The target is a lipoyl-binding domain-containing protein from Bacillota.

Target sequence: MEKKLLMPKLRPEMEKAVLCAWLKEVGDEIKSGEPVYEIETDKVVTQVESSYDGVLKSKLYEEGDTVDVLLPVALVEEKQEAV

Starting Fv, numbered sequentially along each chain: VH: QVQLVQSGAEVKKPGSSVKVSCKASGGTFLAVRVSWVRQAPGQGLEWMGWIIVAVGITNYAQKFQGRVIITADESSNTAYMELNSLKSEDTAVYYCAKPGGGRGGGGDSGSLSALAIWGQGTMVTVSS VL: DIVLTQTPLSLPVSLGDQASISCRSSQSLLDEFGKNWLHWYLQKPGQSPKLLIYKASNRASGVPDRFSGSGSGTDFTLKISRVEAEDLGVYFCSQDFRLSSITFGAGTKLELK

Modelled complex:
Amino acid sequence: MEKKLLMPKLRPEMEKAVLCAWLKEVGDEIKSGEPVYEIETDKVVTQVESSYDGVLKSKLYEEGDTVDVLLPVALVEEKQEAV
Amino acid sequence: QVQLVQSGAEVKKPGSSVKVSCKASGGTFLAVRVSWVRQAPGQGLEWMGWIIVAVGITNYAQKFQGRVIITADESSNTAYMELNSLKSEDTAVYYCAKPGGGRGGGGDSGSLSALAIWGQGTMVTVSS
Amino acid sequence: DIVLTQTPLSLPVSLGDQASISCRSSQSLLDEFGKNWLHWYLQKPGQSPKLLIYKASNRASGVPDRFSGSGSGTDFTLKISRVEAEDLGVYFCSQDFRLSSITFGAGTKLELK
Repeated sequence: MEKKLLMPKLRPEMEKAVLCAWLKEVGDEIKSGEPVYEIETDKVVTQVESSYDGVLKSKLYEEGDTVDVLLPVALVEEKQEAV
Repeated sequence: QVQLVQSGAEVKKPGSSVKVSCKASGGTFLAVRVSWVRQAPGQGLEWMGWIIVAVGITNYAQKFQGRVIITADESSNTAYMELNSLKSEDTAVYYCAKPGGGRGGGGDSGSLSALAIWGQGTMVTVSS
Repeated sequence: DIVLTQTPLSLPVSLGDQASISCRSSQSLLDEFGKNWLHWYLQKPGQSPKLLIYKASNRASGVPDRFSGSGSGTDFTLKISRVEAEDLGVYFCSQDFRLSSITFGAGTKLELK
């Protein structure tokens, strides 16, 4: 089942952040709670964790892109049953 | 190349509603906002609102709050704008527009925020 | 709302002239990463708007290099080094610095004298 990882809205006034690093590659296995990419806003770098177990299916943006909050940044093919 | 194809022109009575469709052809609405912008005859451009199609989240310009409803169907790559309680001053060409964005956009530009791709426009005429 | 004021509203030119159009914002459009969220569009008669310049100074794909954008913060300029007939129409600046309140300038009509 396909799930979307979004650009998080970390504060009420946050509108955009920079995708500054990918921590996974397409095809990598991902566990819930595991960092997938890093964003920068207000001079603070934050790791964005997956809420899903699965496989990184797609990267929708590149490092250095400014992405609006709540837009999809990655697609994860979620596993239906855990290990 | 991504194209935005809008529904045809409409003639409406005051007090009625109109719903304009906008379908992405040759690409998707994945990973971007879709905006609706109108232009009255001989006038400038006026932003009405946007939708993030992937999650269904909307934001409306204050002027249209309460009268505009923007929706989308991600599976059909179609966005919709409904304007209620039409008045003669709502006579305009209505555009959908999107940024070039993300991966997977076949002819999309490299612009990630500006409205790089516009529909052909839908004339809505409101007259008695 | 962020107000964009374009000057002039009408700009009569001869073909081959240099043209310059100003857009002034009521608030700074410069973000913490040094990006200016100001864009320029051209609408030719009977057509949909076309993106010319994004983020103040970047030409969109297929836009001739006679078009250039400059400025930062609140003051922005679009220049056309040698006006051609295909450049006639209405030029709009637009900002999406605030996604809750996207706005356009009133437009500048570039027309033959």

All structures here are computed, and each verdict reflects a prediction about the interface, not a measured affinity.

## Variant 1

VL E32→W/R98→E/L99→R is predicted to be very harmful. No reliable complex emerges, so only the old contacts offer clues. VL E32 hydrogen-bonds to the backbone of target D42, and VL L99 lies against target E15 and D68. A new acid at VL 98 may also repel nearby E15. The starting design remains the template.

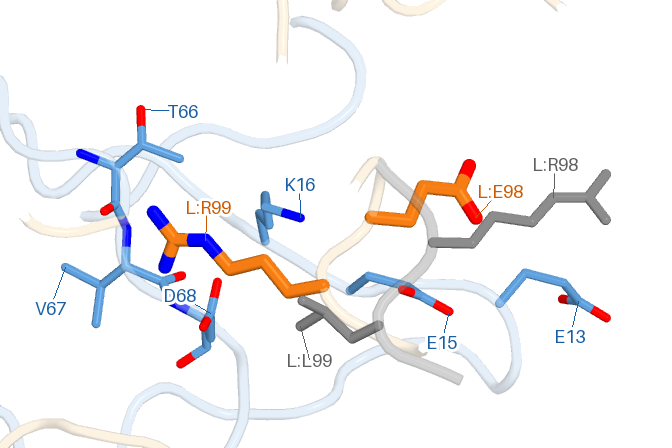
VL L99→R/R98→E overlaid on the earlier pose near target E15 and D68, with old side chains gray, new ones orange and target residues blue. The close-ups each come from a single predicted structure, whose polar contacts are dashed; a bond that most other predictions lack is treated as absent in the text.

## Variant 2

VH R103→G/VL D96→S is predicted to be harmful and is dropped. VL S96 keeps the backbone hydrogen bond to target K16, but VH G103 loses the one to target L60, and VH L30 also leaves L60. Glycine may loosen the loop, though the two substitutions cannot be separated.

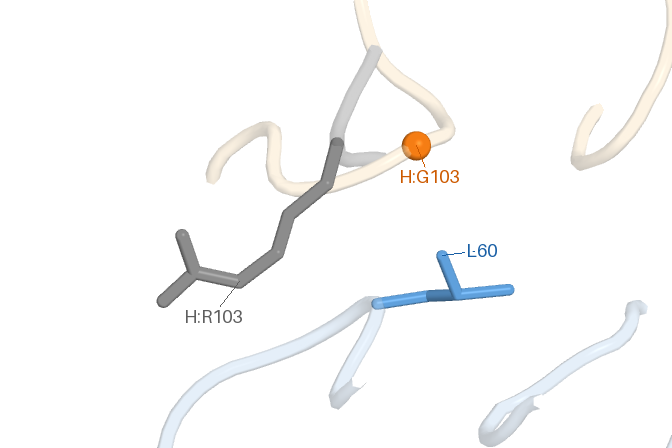
VH R103→G beside target L60, with the old binder overlaid on the new pose.

## Variant 3

For VH I52→E/VL F33→E/F97→Y/S100→D, the prediction is very harmful, with no dependable pose. In the template, which stays, VH I52 covers target L70 and L71, and VL F33 meets target V18 and E40. Glutamates there would put charge against leucines and beside another acid, both plausible penalties.

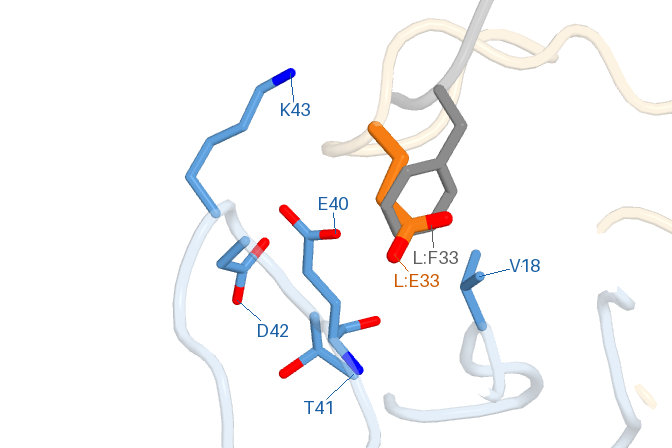
VL F33→E with target V18, E40 and D42.

## Variant 4

VH L30→Y/VL L99→D is predicted to be very harmful and is discarded. The complex is too uncertain to read. Tyrosine may fit poorly where VH L30 touches target L60, while aspartate at VL 99 would sit between the target acids E15 and D68.

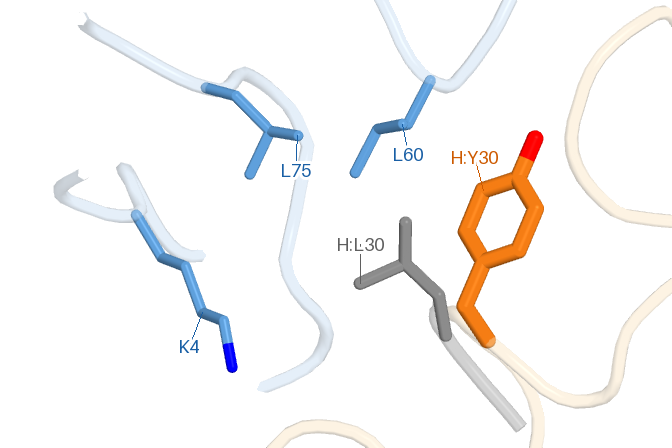
VH L30→Y near target K4, L60 and L75.

## Variant 5

VH L30→E/R33→W/R103→E/L112→K comes out as very harmful in the prediction, and the template is unchanged. No trustworthy pose is found. The set removes the salt bridge from VH R33 to target D68 and puts charges where VH L30 and L112 meet target L60 and Y61. Any of these could matter.

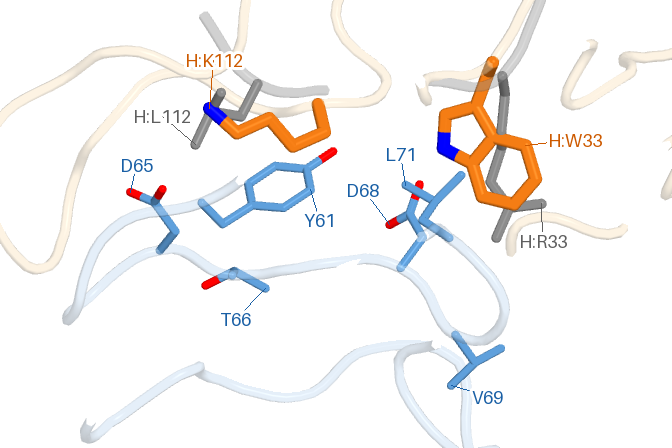
VH L112→K/R33→W overlaid on the earlier pose near target Y61 and D68.

## Variant 6

VH V32→L/VL L99→I/S100→M is predicted to be very harmful, leaving the placement unresolved, and is not kept. The old contacts explain little: VH V32 only grazes target L71, VL S100 only grazes target E15, and VL 99 stays hydrophobic. Loop shape may be sensitive to extra bulk or altered branching.

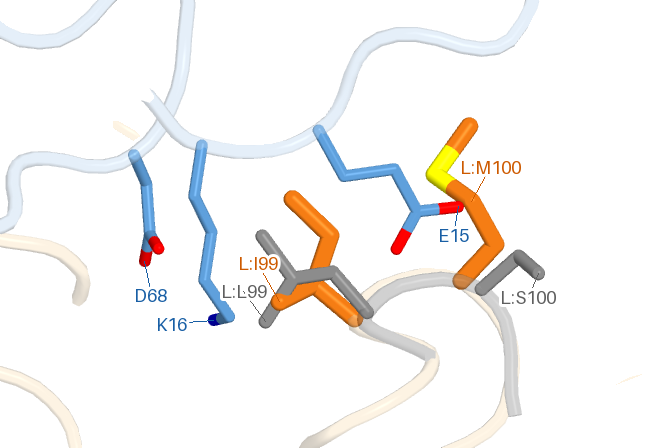
VL L99→I/S100→M near target E15, K16 and D68.

## Variant 7

With VH R33→V/I52→F/VL S100→R, the predicted effect is very harmful, so the template stands. There is no credible complex to inspect. Valine cannot replace the salt bridge from VH R33 to target D68 or its hydrogen bond to the target V69 backbone, and phenylalanine may crowd target L70 and L71.

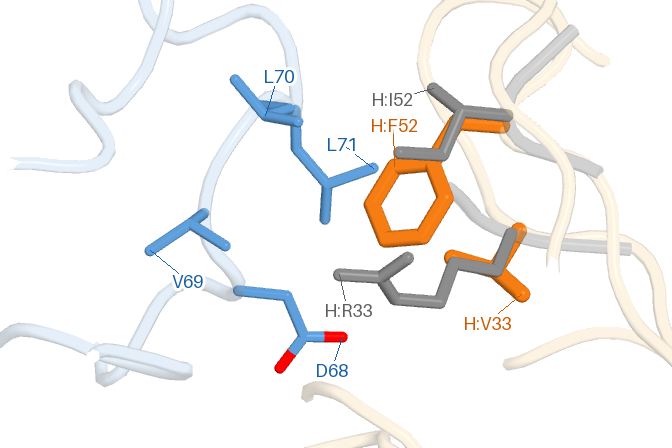
VH I52→F/R33→V overlaid on the earlier pose beside target D68 to L71.

## Variant 8

VH L30→Y/I57→R is predicted to be very harmful and is set aside without a settled pose. The original aliphatic side chains rest on target L60 and L70, respectively. A larger ring and a charged group probably suit these leucines less well, though either might be responsible.

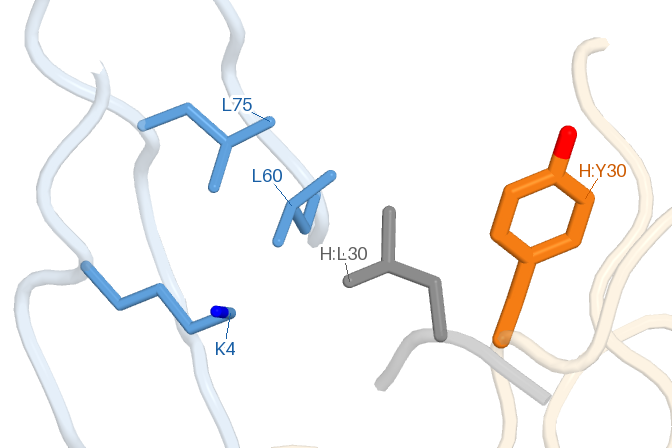
VH L30→Y overlaid on the earlier pose near target K4, L60 and L75.

## Variant 9

VH A31→Y/I52→S/L112→V/VL E32→N is predicted to be harmful and is not adopted. VH Y31 reaches target P72 and L75 but loses the backbone hydrogen bond to target Y61. VH V112 still meets Y61, and VL N32 hydrogen-bonds to target D42 without the former like-charge pairing. The likeliest cost is VH S52, which is small and polar and leaves target L70 and L71 largely uncovered.

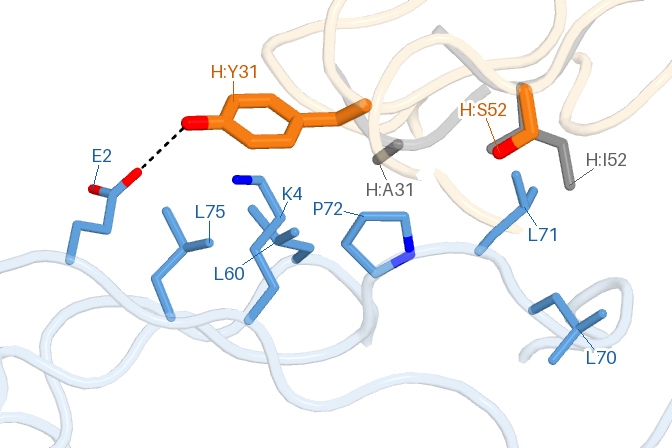
VH A31→Y/I52→S with target L60, L70, L71, P72 and L75.

## Variant 10

The prediction for VH R33→E/I57→F/G102→A/VL F97→I is very harmful, and the starting design remains the template. No convincing pose appears. Reversing the charge at VH 33 would turn attraction to target D68 into repulsion, which makes it the leading suspect, although the ring at VH 57 could also disturb contact with target L70.

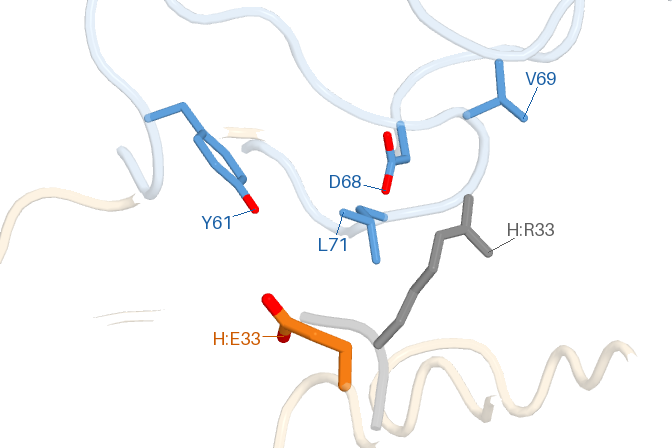
VH R33→E overlaid on the earlier pose near target D68 and V69.

## Variant 11

VH A31→Y/L112→N is predicted to be helpful and becomes the template. VH Y31 spreads across target K4, L60, P72 and L75 and hydrogen-bonds to target E2. VH N112 trades contact with target Y61 for a hydrogen bond to the target T66 backbone. Together these apparently outweigh losses elsewhere, including the salt bridge from VH E74 to target K4.

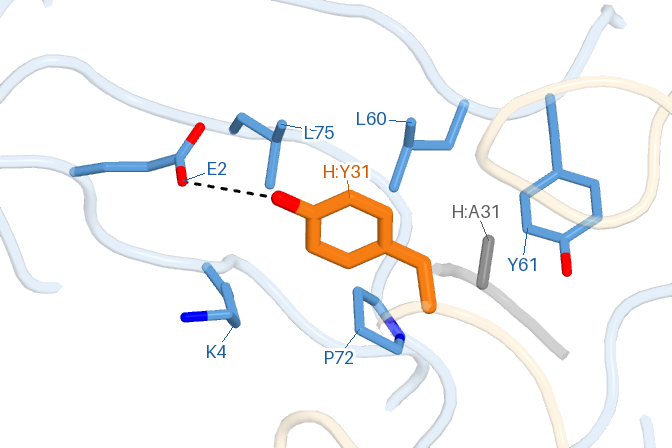
VH A31→Y among target E2, K4, L60, P72 and L75.

## Variant 12

VH I52→L/G106→S/G107→N/VL W37→M is predicted to be harmful, so variant 11 stays. VH L52 keeps target L71 but loses L70, as does VH I57. VH 106 and 107 disengage, giving up a backbone hydrogen bond to target D65. VL M37 only brushes target K16, where tryptophan lay against K16 and T66. New salt bridges to target K4 and K16 seem insufficient compensation.

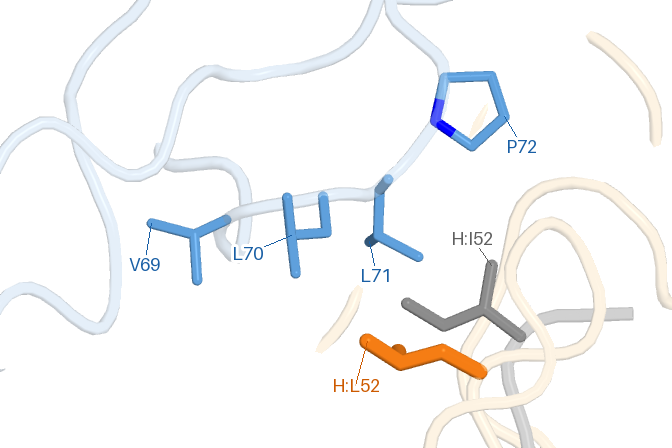
VH I52→L beside target L70 and L71.

## Variant 13

VH Y31→A/VL F97→V is predicted to be harmless, with no clear gain, and is not carried forward. VH A31 gives up the tyrosine's wider reach but recovers the backbone hydrogen bond to target Y61, while VH L30, A54 and E74 regain their contacts. VL V97 adds a backbone bond to target K16, though VL E32 and F33 lose contacts. A large side chain at VH 31 therefore looks optional.

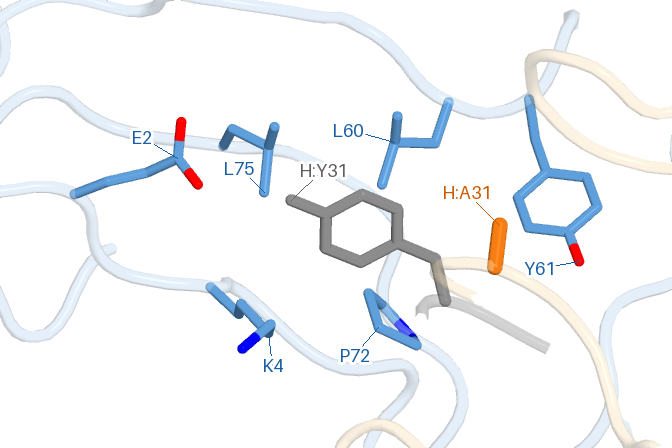
VH Y31→A near target L60, Y61 and P72.

## Variant 14

VH R103→G/VL W37→Y/F97→V is predicted to be helpful and becomes the template. The pose shifts: VH 103 loses its salt bridge to target E2, VH G110 forms backbone hydrogen bonds with target T66 and D68, and VH E74 pairs with target K4 again. VL Y37 hydrogen-bonds to target K16, while VL V97 stays peripheral. The same glycine appears in variant 2, so its effect may depend on its surroundings.

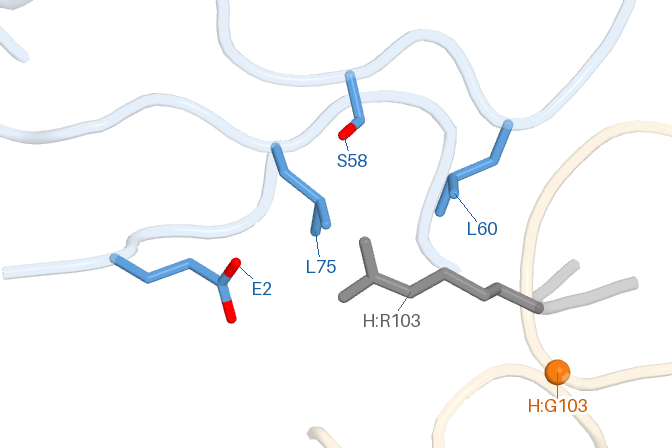
VH R103→G near target E2 and L60.

## Variant 15

For VH Y31→P/G105→M/VL D31→Y/F33→Y, the predicted effect is helpful, and this variant takes over as the template. The pose moves again, and VH G110 loses its backbone bonds. VH P31 nestles against target L60, Y61 and P72, restoring the backbone bond to Y61, and VH L30 returns to L60. VH M105 makes no lasting contact.

VL Y31 exchanges a salt bridge with target K16 for ring contact and backbone hydrogen bonds at E15 and K16. VL Y33 retains target V18 and hydrogen-bonds to target E40 and the K43 backbone. Tyrosine's ring and hydroxyl plausibly suit this polar surface, but no substitution is isolated.

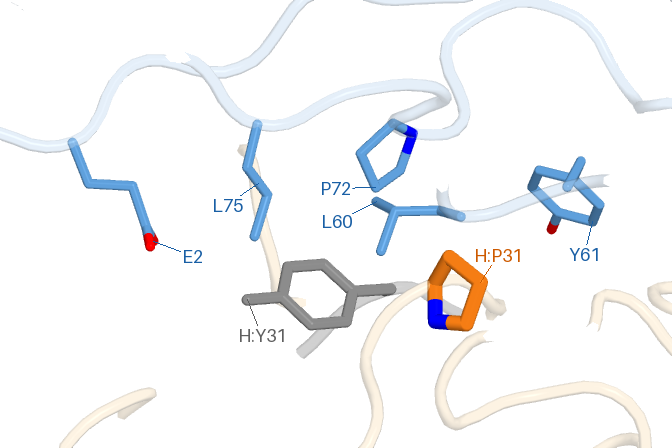
VH Y31→P with target L60, Y61 and P72.

## Variant 16

VL D96→F/L99→Y is predicted to be very harmful and is dropped, with no reliable complex. In the template, these positions make backbone hydrogen bonds to target K16 and E15, respectively. Aromatic bulk may push the loop out of that arrangement.

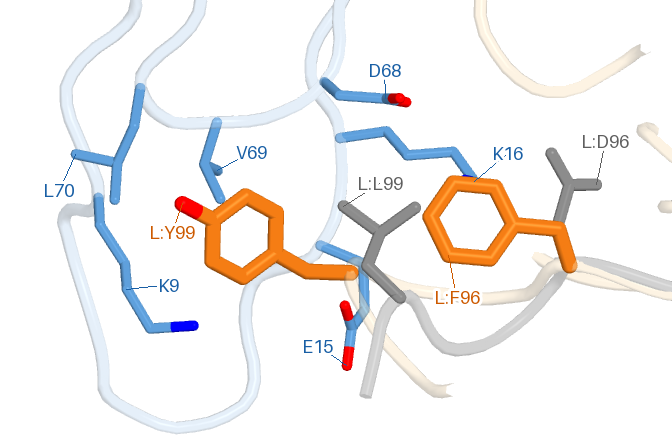
VL L99→Y/D96→F overlaid on the earlier pose near target E15, K16 and D68.

## What the predictions favor

The best design is variant 15, predicted to be far better than the start and to have a well-defined interface. It carries VH A31→P/R103→G/G105→M/L112→N and VL D31→Y/F33→Y/W37→Y/F97→V.

Final sequence: VH: QVQLVQSGAEVKKPGSSVKVSCKASGGTFLPVRVSWVRQAPGQGLEWMGWIIVAVGITNYAQKFQGRVIITADESSNTAYMELNSLKSEDTAVYYCAKPGGGGGMGGDSGSNSALAIWGQGTMVTVSS VL: DIVLTQTPLSLPVSLGDQASISCRSSQSLLYEYGKNYLHWYLQKPGQSPKLLIYKASNRASGVPDRFSGSGSGTDFTLKISRVEAEDLGVYFCSQDVRLSSITFGAGTKLELK

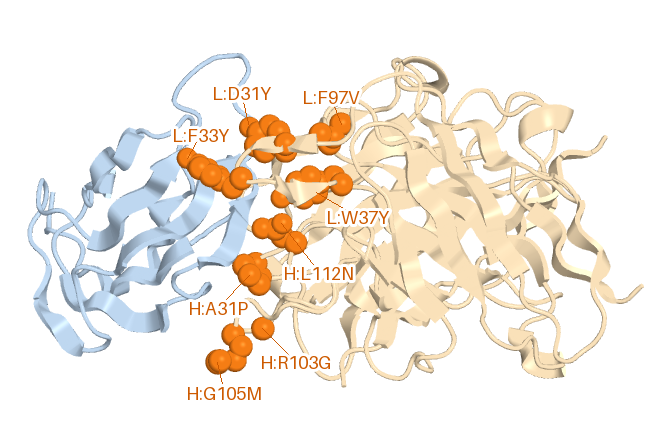
The final complex, with the target pale blue, the binder pale orange and side chains that differ from the start as orange spheres.

Since substitutions always come in groups, preferences at single positions are inferences. The predictions favor aliphatic side chains on the target's hydrophobic surface: VH L30 and P31 around L60, Y61 and P72, and VH I52 and I57 on L70 and L71. VH 31 also accommodates alanine or tyrosine. Charges are matched by VH R33 at target D68 and VH E74 at target K4, while VH N112 supplies an amide near the target T66 backbone.

On the polar side, the predictions favor tyrosines at VL 31, 33 and 37, facing target E15, K16, V18 and E40. VL D96 and L99 make backbone bonds to target K16 and E15, and VL E32 pairs with target R11.

Avoid placing charges against the target's leucines, adding acids beside its E15, E40 or D68, and crowding VL 96 and 99 with aromatics. Every variant replacing VH L30, R33, I52, I57 or VL L99 is predicted to be harmful, even with a similar side chain, so those are best left in place.